Biochemist: The target is a cellulose-binding domain-containing protein from Actinoplanes sp. KI2, possibly just one domain of it: DVFFDDGDVPPTSCRVTYRVNTVAAAGGFGVTMSITNTGSTPIPAWKLRFVFANGQRITDFWGSIVAQDGARVTMTNAPWNAAIGPGQTLSSIGFNAARSGRNKRPAAFSVNTTACRAGKRSDEGS

The starting binder is a nanobody: DVQLVESGGGVVQPGGSLRLSCVASGYTVSDYINGWYRQAPGKEREKVAHIDKYGFTYYADSAKGRFTISRDESKNTVYLQMNSLRPEDTAAYYCRAFTPLGADDYWGQGTLVTVSS

Co-folded model of the target and the binder:
Amino acid sequence: DVFFDDGDVPPTSCRVTYRVNTVAAAGGFGVTMSITNTGSTPIPAWKLRFVFANGQRITDFWGSIVAQDGARVTMTNAPWNAAIGPGQTLSSIGFNAARSGRNKRPAAFSVNTTACRAGKRSDEGS
Amino acid sequence: DVQLVESGGGVVQPGGSLRLSCVASGYTVSDYINGWYRQAPGKEREKVAHIDKYGFTYYADSAKGRFTISRDESKNTVYLQMNSLRPEDTAAYYCRAFTPLGADDYWGQGTLVTVSS
Repeated sequence: DVFFDDGDVPPTSCRVTYRVNTVAAAGGFGVTMSITNTGSTPIPAWKLRFVFANGQRITDFWGSIVAQDGARVTMTNAPWNAAIGPGQTLSSIGFNAARSGRNKRPAAFSVNTTACRAGKRSDEGS
Repeated sequence: DVQLVESGGGVVQPGGSLRLSCVASGYTVSDYINGWYRQAPGKEREKVAHIDKYGFTYYADSAKGRFTISRDESKNTVYLQMNSLRPEDTAAYYCRAFTPLGADDYWGQGTLVTVSS
């Protein structure tokens, strides 16, 4: 479950949920997300990274600063939600995005340098 | 009733400044994420800036260093100070208040900004 290893940093255990919400208009969708620290050490600040599969484009966001370069997305913590203690779940982050067809979920998520498990979906976005 | 009323738009020469105001009623601005969005003719609406309930701000690349979002809780008002205006800033500007989970999402009617010589 480690996608990146620089040899000196132990993996941070984490789980990311990615729940798609159906929106009524304009070929868009919304995503609510959470990050769970499943490890034994605190995450003092986080960058969440993933890659869109189908050309989705983020149009709005909350709970983080979002940068998107092509399919690559980096979500960076706000000052008020940087720390995630062991066993804690950060919620109230997410975004709206546009799509032009298929809307596959990202295949993988990372927090800082650690690959995360994909969390179970709680809602199909109806 | 919830209402967001923008003002402060107008015509200005390149390099000039404008301050947009968004007066809110029916809710307290500090309970929401407040943002400014713009839409130029023939283009999709885009986010310019937002300020969250803790005061943390975000700016689109096109706005960084030139625009400042702020709020005044005593007047229940959100501002966008726009400096060093360029012709490509010409657009209708809309204020927005929304919650992170999307239960509330309110928009103003817009105020027009025209930057031309």

Numbering runs sequentially along each chain, not by an antibody scheme. Where do the two meet?

Structural biologist: At the target's strand residues Asp60, Phe61, Trp62 and Ile65, and a loop bearing Ala78, Pro79 and Trp80. The binder's Tyr37, Lys47 and Arg96 make polar contacts with Asp60, while aromatic residues in CDR2 reach the loop. All structures here are predicted, and every verdict on binding is computed from their interfaces, not measured.

Biochemist: What happens if the binder changes Tyr54 to His, Phe56 to Tyr and Pro100 to Trp?

Structural biologist: Predicted affinity is lower. Originally, Tyr54 rests on the target's Trp80, Phe56 on its Ile65, Ala78 and Pro79, and Pro100 on its Trp62. The variant has no reliable pose, so added polarity in CDR2 and added bulk in CDR3 are only suspects.

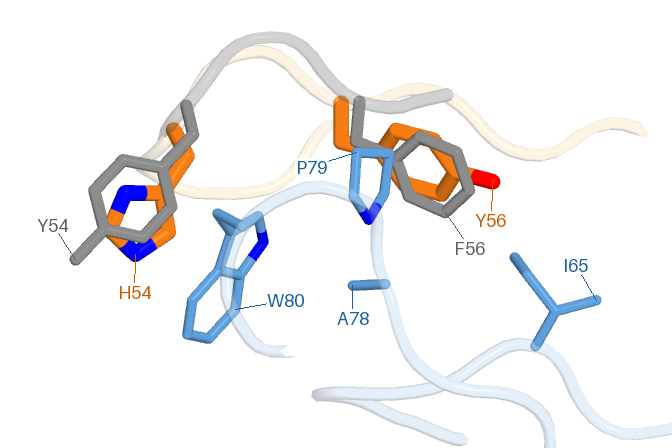
Phe56 to Tyr and Tyr54 to His near the target's Ile65, Ala78, Pro79 and Trp80, with old side chains gray, new ones orange and target residues blue. Throughout, dashed lines are the polar contacts of just the one model drawn; some don't hold up in repeat predictions, and the text doesn't count them.

Biochemist: And Tyr58 to Phe with Leu101 to Met?

Structural biologist: That design is inferior by the score, so the start remains our baseline. Tyr58, in CDR2, lies against the target's Phe61 and Ile65, and Leu101, in CDR3, against its Thr32. Both mutations are conservative, yet the placement becomes uncertain, and the contacts don't say why.

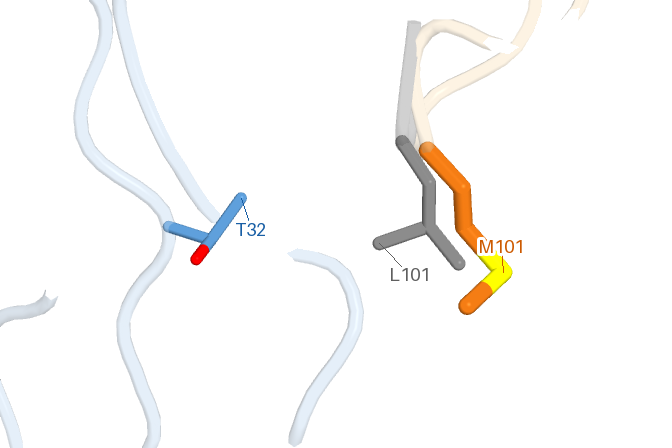
Leu101 to Met by the target's Thr32, overlaid on the baseline pose.

Biochemist: What about Asp52 to Glu, Arg96 to Lys and Pro100 to Thr?

Structural biologist: The trio is predicted to stabilize the complex and becomes the baseline. Asp52 hydrogen-bonds to the target's Trp80; the longer Glu instead reaches the backbone of its Gly63 and lies against Trp62 and Trp80. Lys96 keeps the salt bridge to the target's Asp60, and Thr100 the contact with Trp62.

The pose shifts too. The binder's Gly102 gains a backbone hydrogen bond to the target's Asn96, while Tyr54 leaves Trp80 and Phe56 leaves Ile65 and Ala78. No single mutation can take the credit.

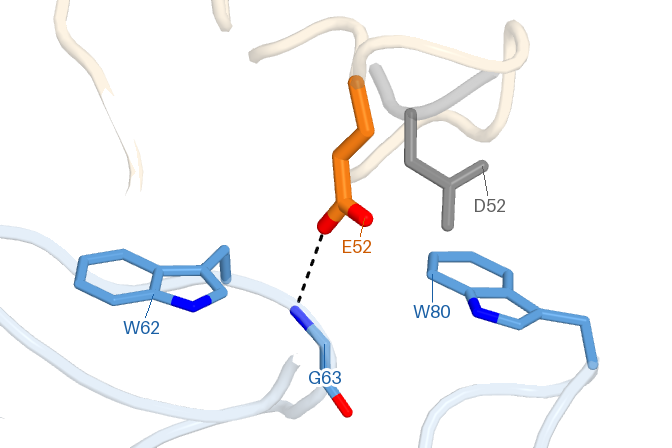
Asp52 to Glu with the target's Trp62, Gly63 and Trp80.

Biochemist: From there, how do Tyr58 to Leu and Leu101 to Gly fare?

Structural biologist: Predicted affinity is much higher, and both are kept. Leu58 retains tyrosine's contacts with the target's Phe61 and Ile65 and adds Ala78 and Trp80, suggesting that a branched aliphatic side chain fits this hydrophobic patch better. Leu101 only grazes the target's Asn21; Gly brushes its Asn21, Gly30 and Asn96, perhaps letting CDR3 settle closer.

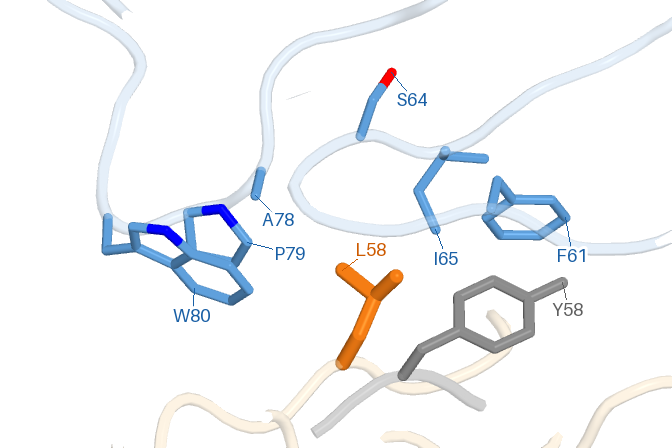
Tyr58 to Leu among the target's Phe61, Ile65, Ala78 and Trp80.

Biochemist: Suppose His50 goes to Tyr and Phe56 to Leu, both in CDR2.

Structural biologist: That is predicted to diminish binding sharply. In the baseline, His50 lightly meets the target's Phe61 and Trp62, and Phe56 now leans on its Trp80. Tyrosine may be too large at 50, but without a dependable pose that is conjecture.

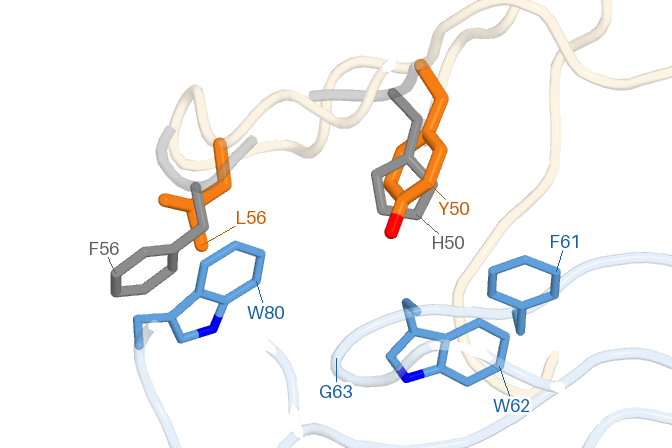
His50 to Tyr and Phe56 to Leu near the target's Phe61, Trp62 and Trp80.

Biochemist: What of Ile33 to Val in CDR1, with Phe98 to Ser in CDR3?

Structural biologist: The pair is far inferior by the score. Ile33 sits against the target's Trp62 and Phe98 against its Asp60. Shrinking both plausibly leaves gaps at the center of the interface, though the variant cannot be placed with confidence.

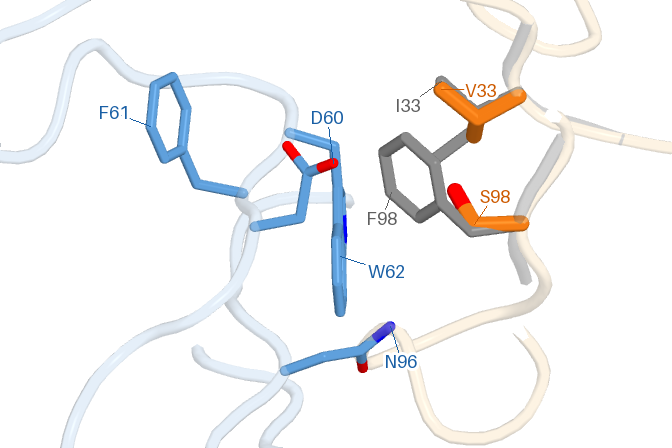
Phe98 to Ser and Ile33 to Val by the target's Asp60 and Trp62, overlaid on the baseline pose.

Biochemist: And Tyr54 to Lys with Phe56 to Met?

Structural biologist: These are predicted to boost binding, so they join the baseline. Neither residue at 54 has a lasting target contact. Met56 takes over phenylalanine's place against the target's Trp80, where its flexible chain may adapt well to the ring. The binder's Ala103 also gains contact with the target's Val23, although the contacts don't show how that comes about.

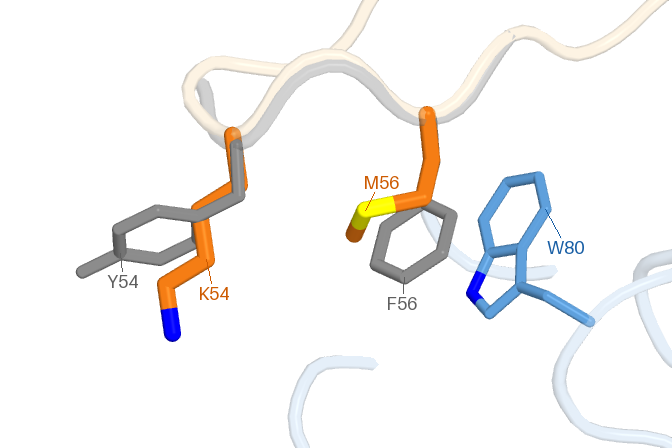
Phe56 to Met and Tyr54 to Lys with the target's Trp80.

Biochemist: How does His50 to Tyr do alongside Tyr59 to Gln?

Structural biologist: Predicted affinity is far lower. His50 rests on the target's Trp62; Tyr adds Phe61 and hydrogen bonds to the backbone of Gly63 and Ser64. The binder's position 59 skims the target's Ile65 either way. But the pose shifts, pulling Leu58 off Phe61 and Ala103 off Val23. The larger ring may win local contacts at the expense of the overall fit.

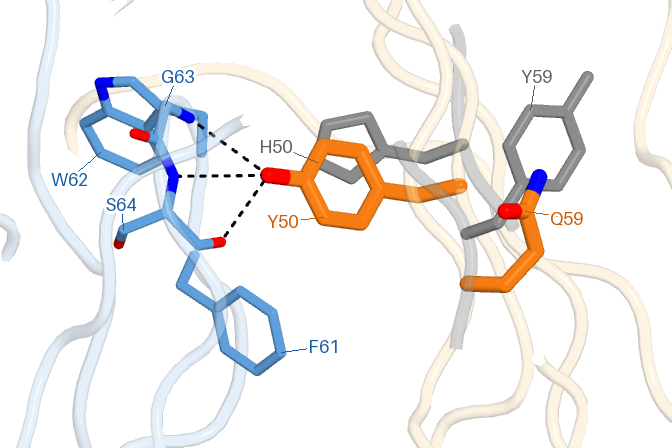
His50 to Tyr and Tyr59 to Gln with the target's Phe61, Trp62, Gly63 and Ser64.

Biochemist: In CDR3, what do Lys96 to Asn and Gly101 to Lys give?

Structural biologist: They are predicted to destabilize the complex severely, and no trustworthy pose emerges. Neutral Asn cannot replace the salt bridge from Lys96 to the target's Asp60. Gly101 lies near the target's Asn21, Val23, Gly30 and Asn96, where a lysine may not fit.

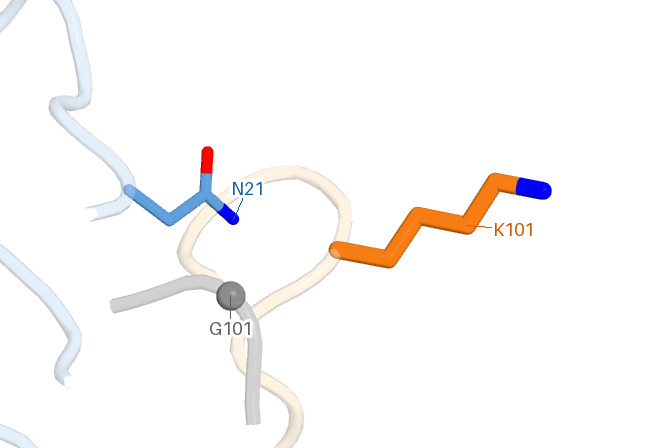
Gly101 to Lys by the target's Asn21, overlaid on the baseline pose.

Biochemist: What about Tyr59 to Gln, Thr99 to Asp and Gly101 to Arg?

Structural biologist: By the score, that design is greatly inferior. Tyr59 has only a glancing contact with the target's Ile65, while Thr99 hydrogen-bonds through its backbone to the target's Asn96. New charges and bulk at 99 and 101 could disturb that stretch of loop, but the pose is too uncertain to tell.

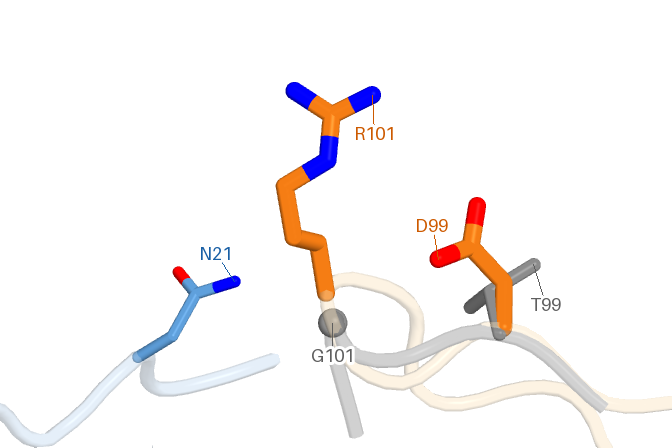
Gly101 to Arg and Thr99 to Asp near the target's Asn21, overlaid on the baseline pose.

Biochemist: And Lys96 to Phe with Phe98 to Ile?

Structural biologist: Predicted binding is greatly diminished. Both original residues engage the target's Asp60. The variant docks differently, with Phe96 against the target's Phe61 and Ile65, and Ile98 against its Ile65 and Ala67. These hydrophobic contacts apparently cannot make up for the lost arrangement around the aspartate.

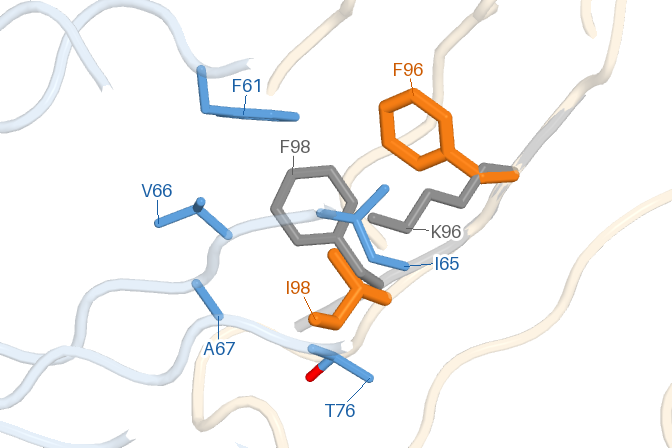
Phe98 to Ile and Lys96 to Phe with the target's Phe61, Ile65 and Ala67, the old binder overlaid on the new pose.

Biochemist: What comes of Thr100 to Gly and Asp105 to Glu?

Structural biologist: Predicted affinity is about the same, and the baseline stands. Thr100 rests on the target's Trp62, whereas Gly makes light contact with its Asn21, Gly30, Trp62 and Asn96. Neither acid at 105 engages the target steadily. The side chain at 100 seems dispensable here.

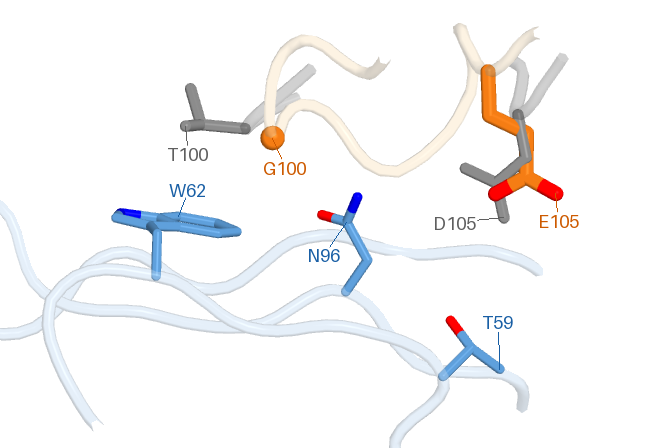
Thr100 to Gly and Asp105 to Glu with the target's Thr59, Trp62 and Asn96.

Biochemist: Now take Thr57 to Leu, Leu58 to Tyr and Gly101 to Val.

Structural biologist: The combination is predicted to destabilize the complex strongly, leaving its pose unresolved. Thr57 merely brushes the target's Trp80. The other mutations remove Leu58 from its hydrophobic patch and restore a side chain at 101 near the target's Asn21, so they may undo the earlier gain at those positions.

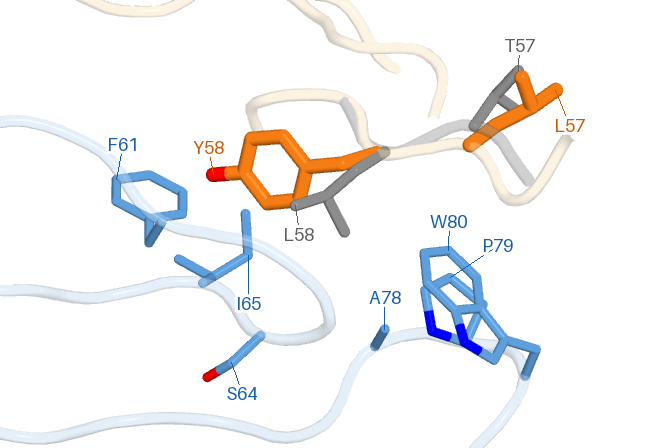
Leu58 to Tyr and Thr57 to Leu by the target's Phe61, Ile65, Ala78 and Trp80, overlaid on the baseline pose.

Biochemist: How about Glu52 to Asn, Leu58 to Phe and Gly102 to Tyr?

Structural biologist: Again predicted affinity is much lower, with no convincing placement. The shorter Asn may miss the target's Gly63 backbone, Phe may fit Leu58's patch poorly, and Tyr could disrupt Gly102's backbone bond to the target's Asn96. Any of these might be responsible.

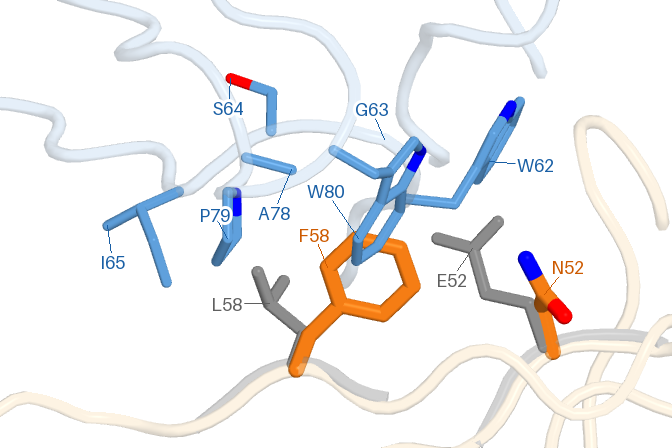
Leu58 to Phe and Glu52 to Asn near the target's Gly63, Ile65 and Trp80, overlaid on the baseline pose.

Biochemist: And Lys96 to His with Gly101 to Pro?

Structural biologist: That design is far inferior by the score. His96 hardly reaches the target's Asp60, and the binder's Tyr37 stops nestling against that aspartate. Pro101 presses on the target's Asn21 and Phe98 gains its Trp62, but these seem poor compensation for a lost salt bridge and a stiffer loop.

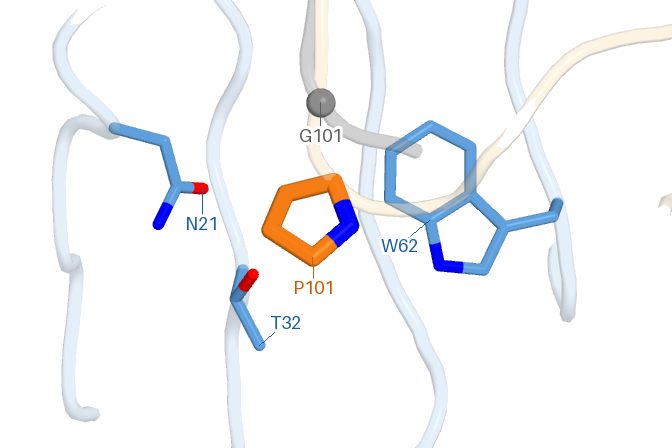
Gly101 to Pro with the target's Asn21, Thr32 and Trp62.

Biochemist: What do Met56 to Phe, Thr100 to Pro and Ala103 to Leu do?

Structural biologist: Predicted binding is essentially unchanged, so none is kept. Phe56 and Pro100 preserve the contacts with the target's Trp80 and Trp62. Leu103 meets the target's Ala24 instead of Val23, and Gly101 gains a backbone hydrogen bond to its Asn96. These positions appear to allow some latitude.

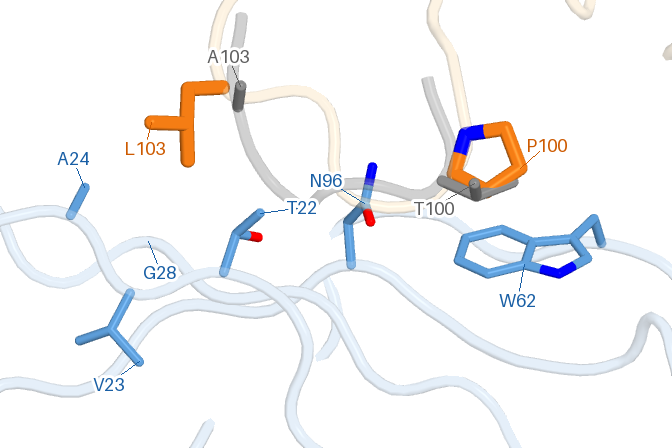
Thr100 to Pro and Ala103 to Leu with the target's Val23, Ala24 and Trp62.

Biochemist: Which design is best overall?

Structural biologist: The one carrying Glu52, Lys54, Met56, Leu58, Lys96, Thr100 and Gly101. Its predicted affinity is far higher than the start's, and its interface is confidently modelled: DVQLVESGGGVVQPGGSLRLSCVASGYTVSDYINGWYRQAPGKEREKVAHIEKKGMTLYADSAKGRFTISRDESKNTVYLQMNSLRPEDTAAYYCKAFTTGGADDYWGQGTLVTVSS

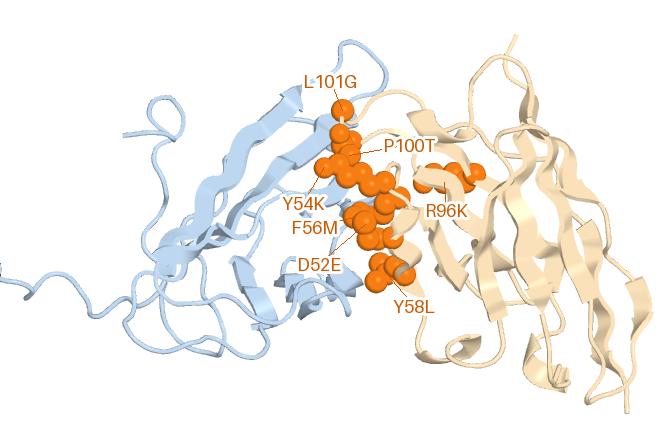
The final complex, with the target pale blue, the binder pale orange and side chains differing from the start as orange spheres.

Biochemist: So what does this target want from a binder?

Structural biologist: The predictions favor surrounding the target's Asp60 with positive charges at 47 and 96, a hydrogen bond from Tyr37 and the ring of Phe98. They favor Leu58 in the target's patch of Phe61, Ile65, Ala78 and Trp80, Ile33 and His50 against its Trp62, and Glu52 reaching its Gly63 backbone. In CDR3, they favor glycines at 101 and 102, with the backbone of 99 and 102 bonding to the target's Asn96. Met or Phe serves at 56, and 100 tolerates Thr, Pro or Gly.

They argue against losing the charge at 96, Tyr at 50, aromatics at 58 and side chains at 101. Because mutations always come in groups here, each of these preferences remains an inference.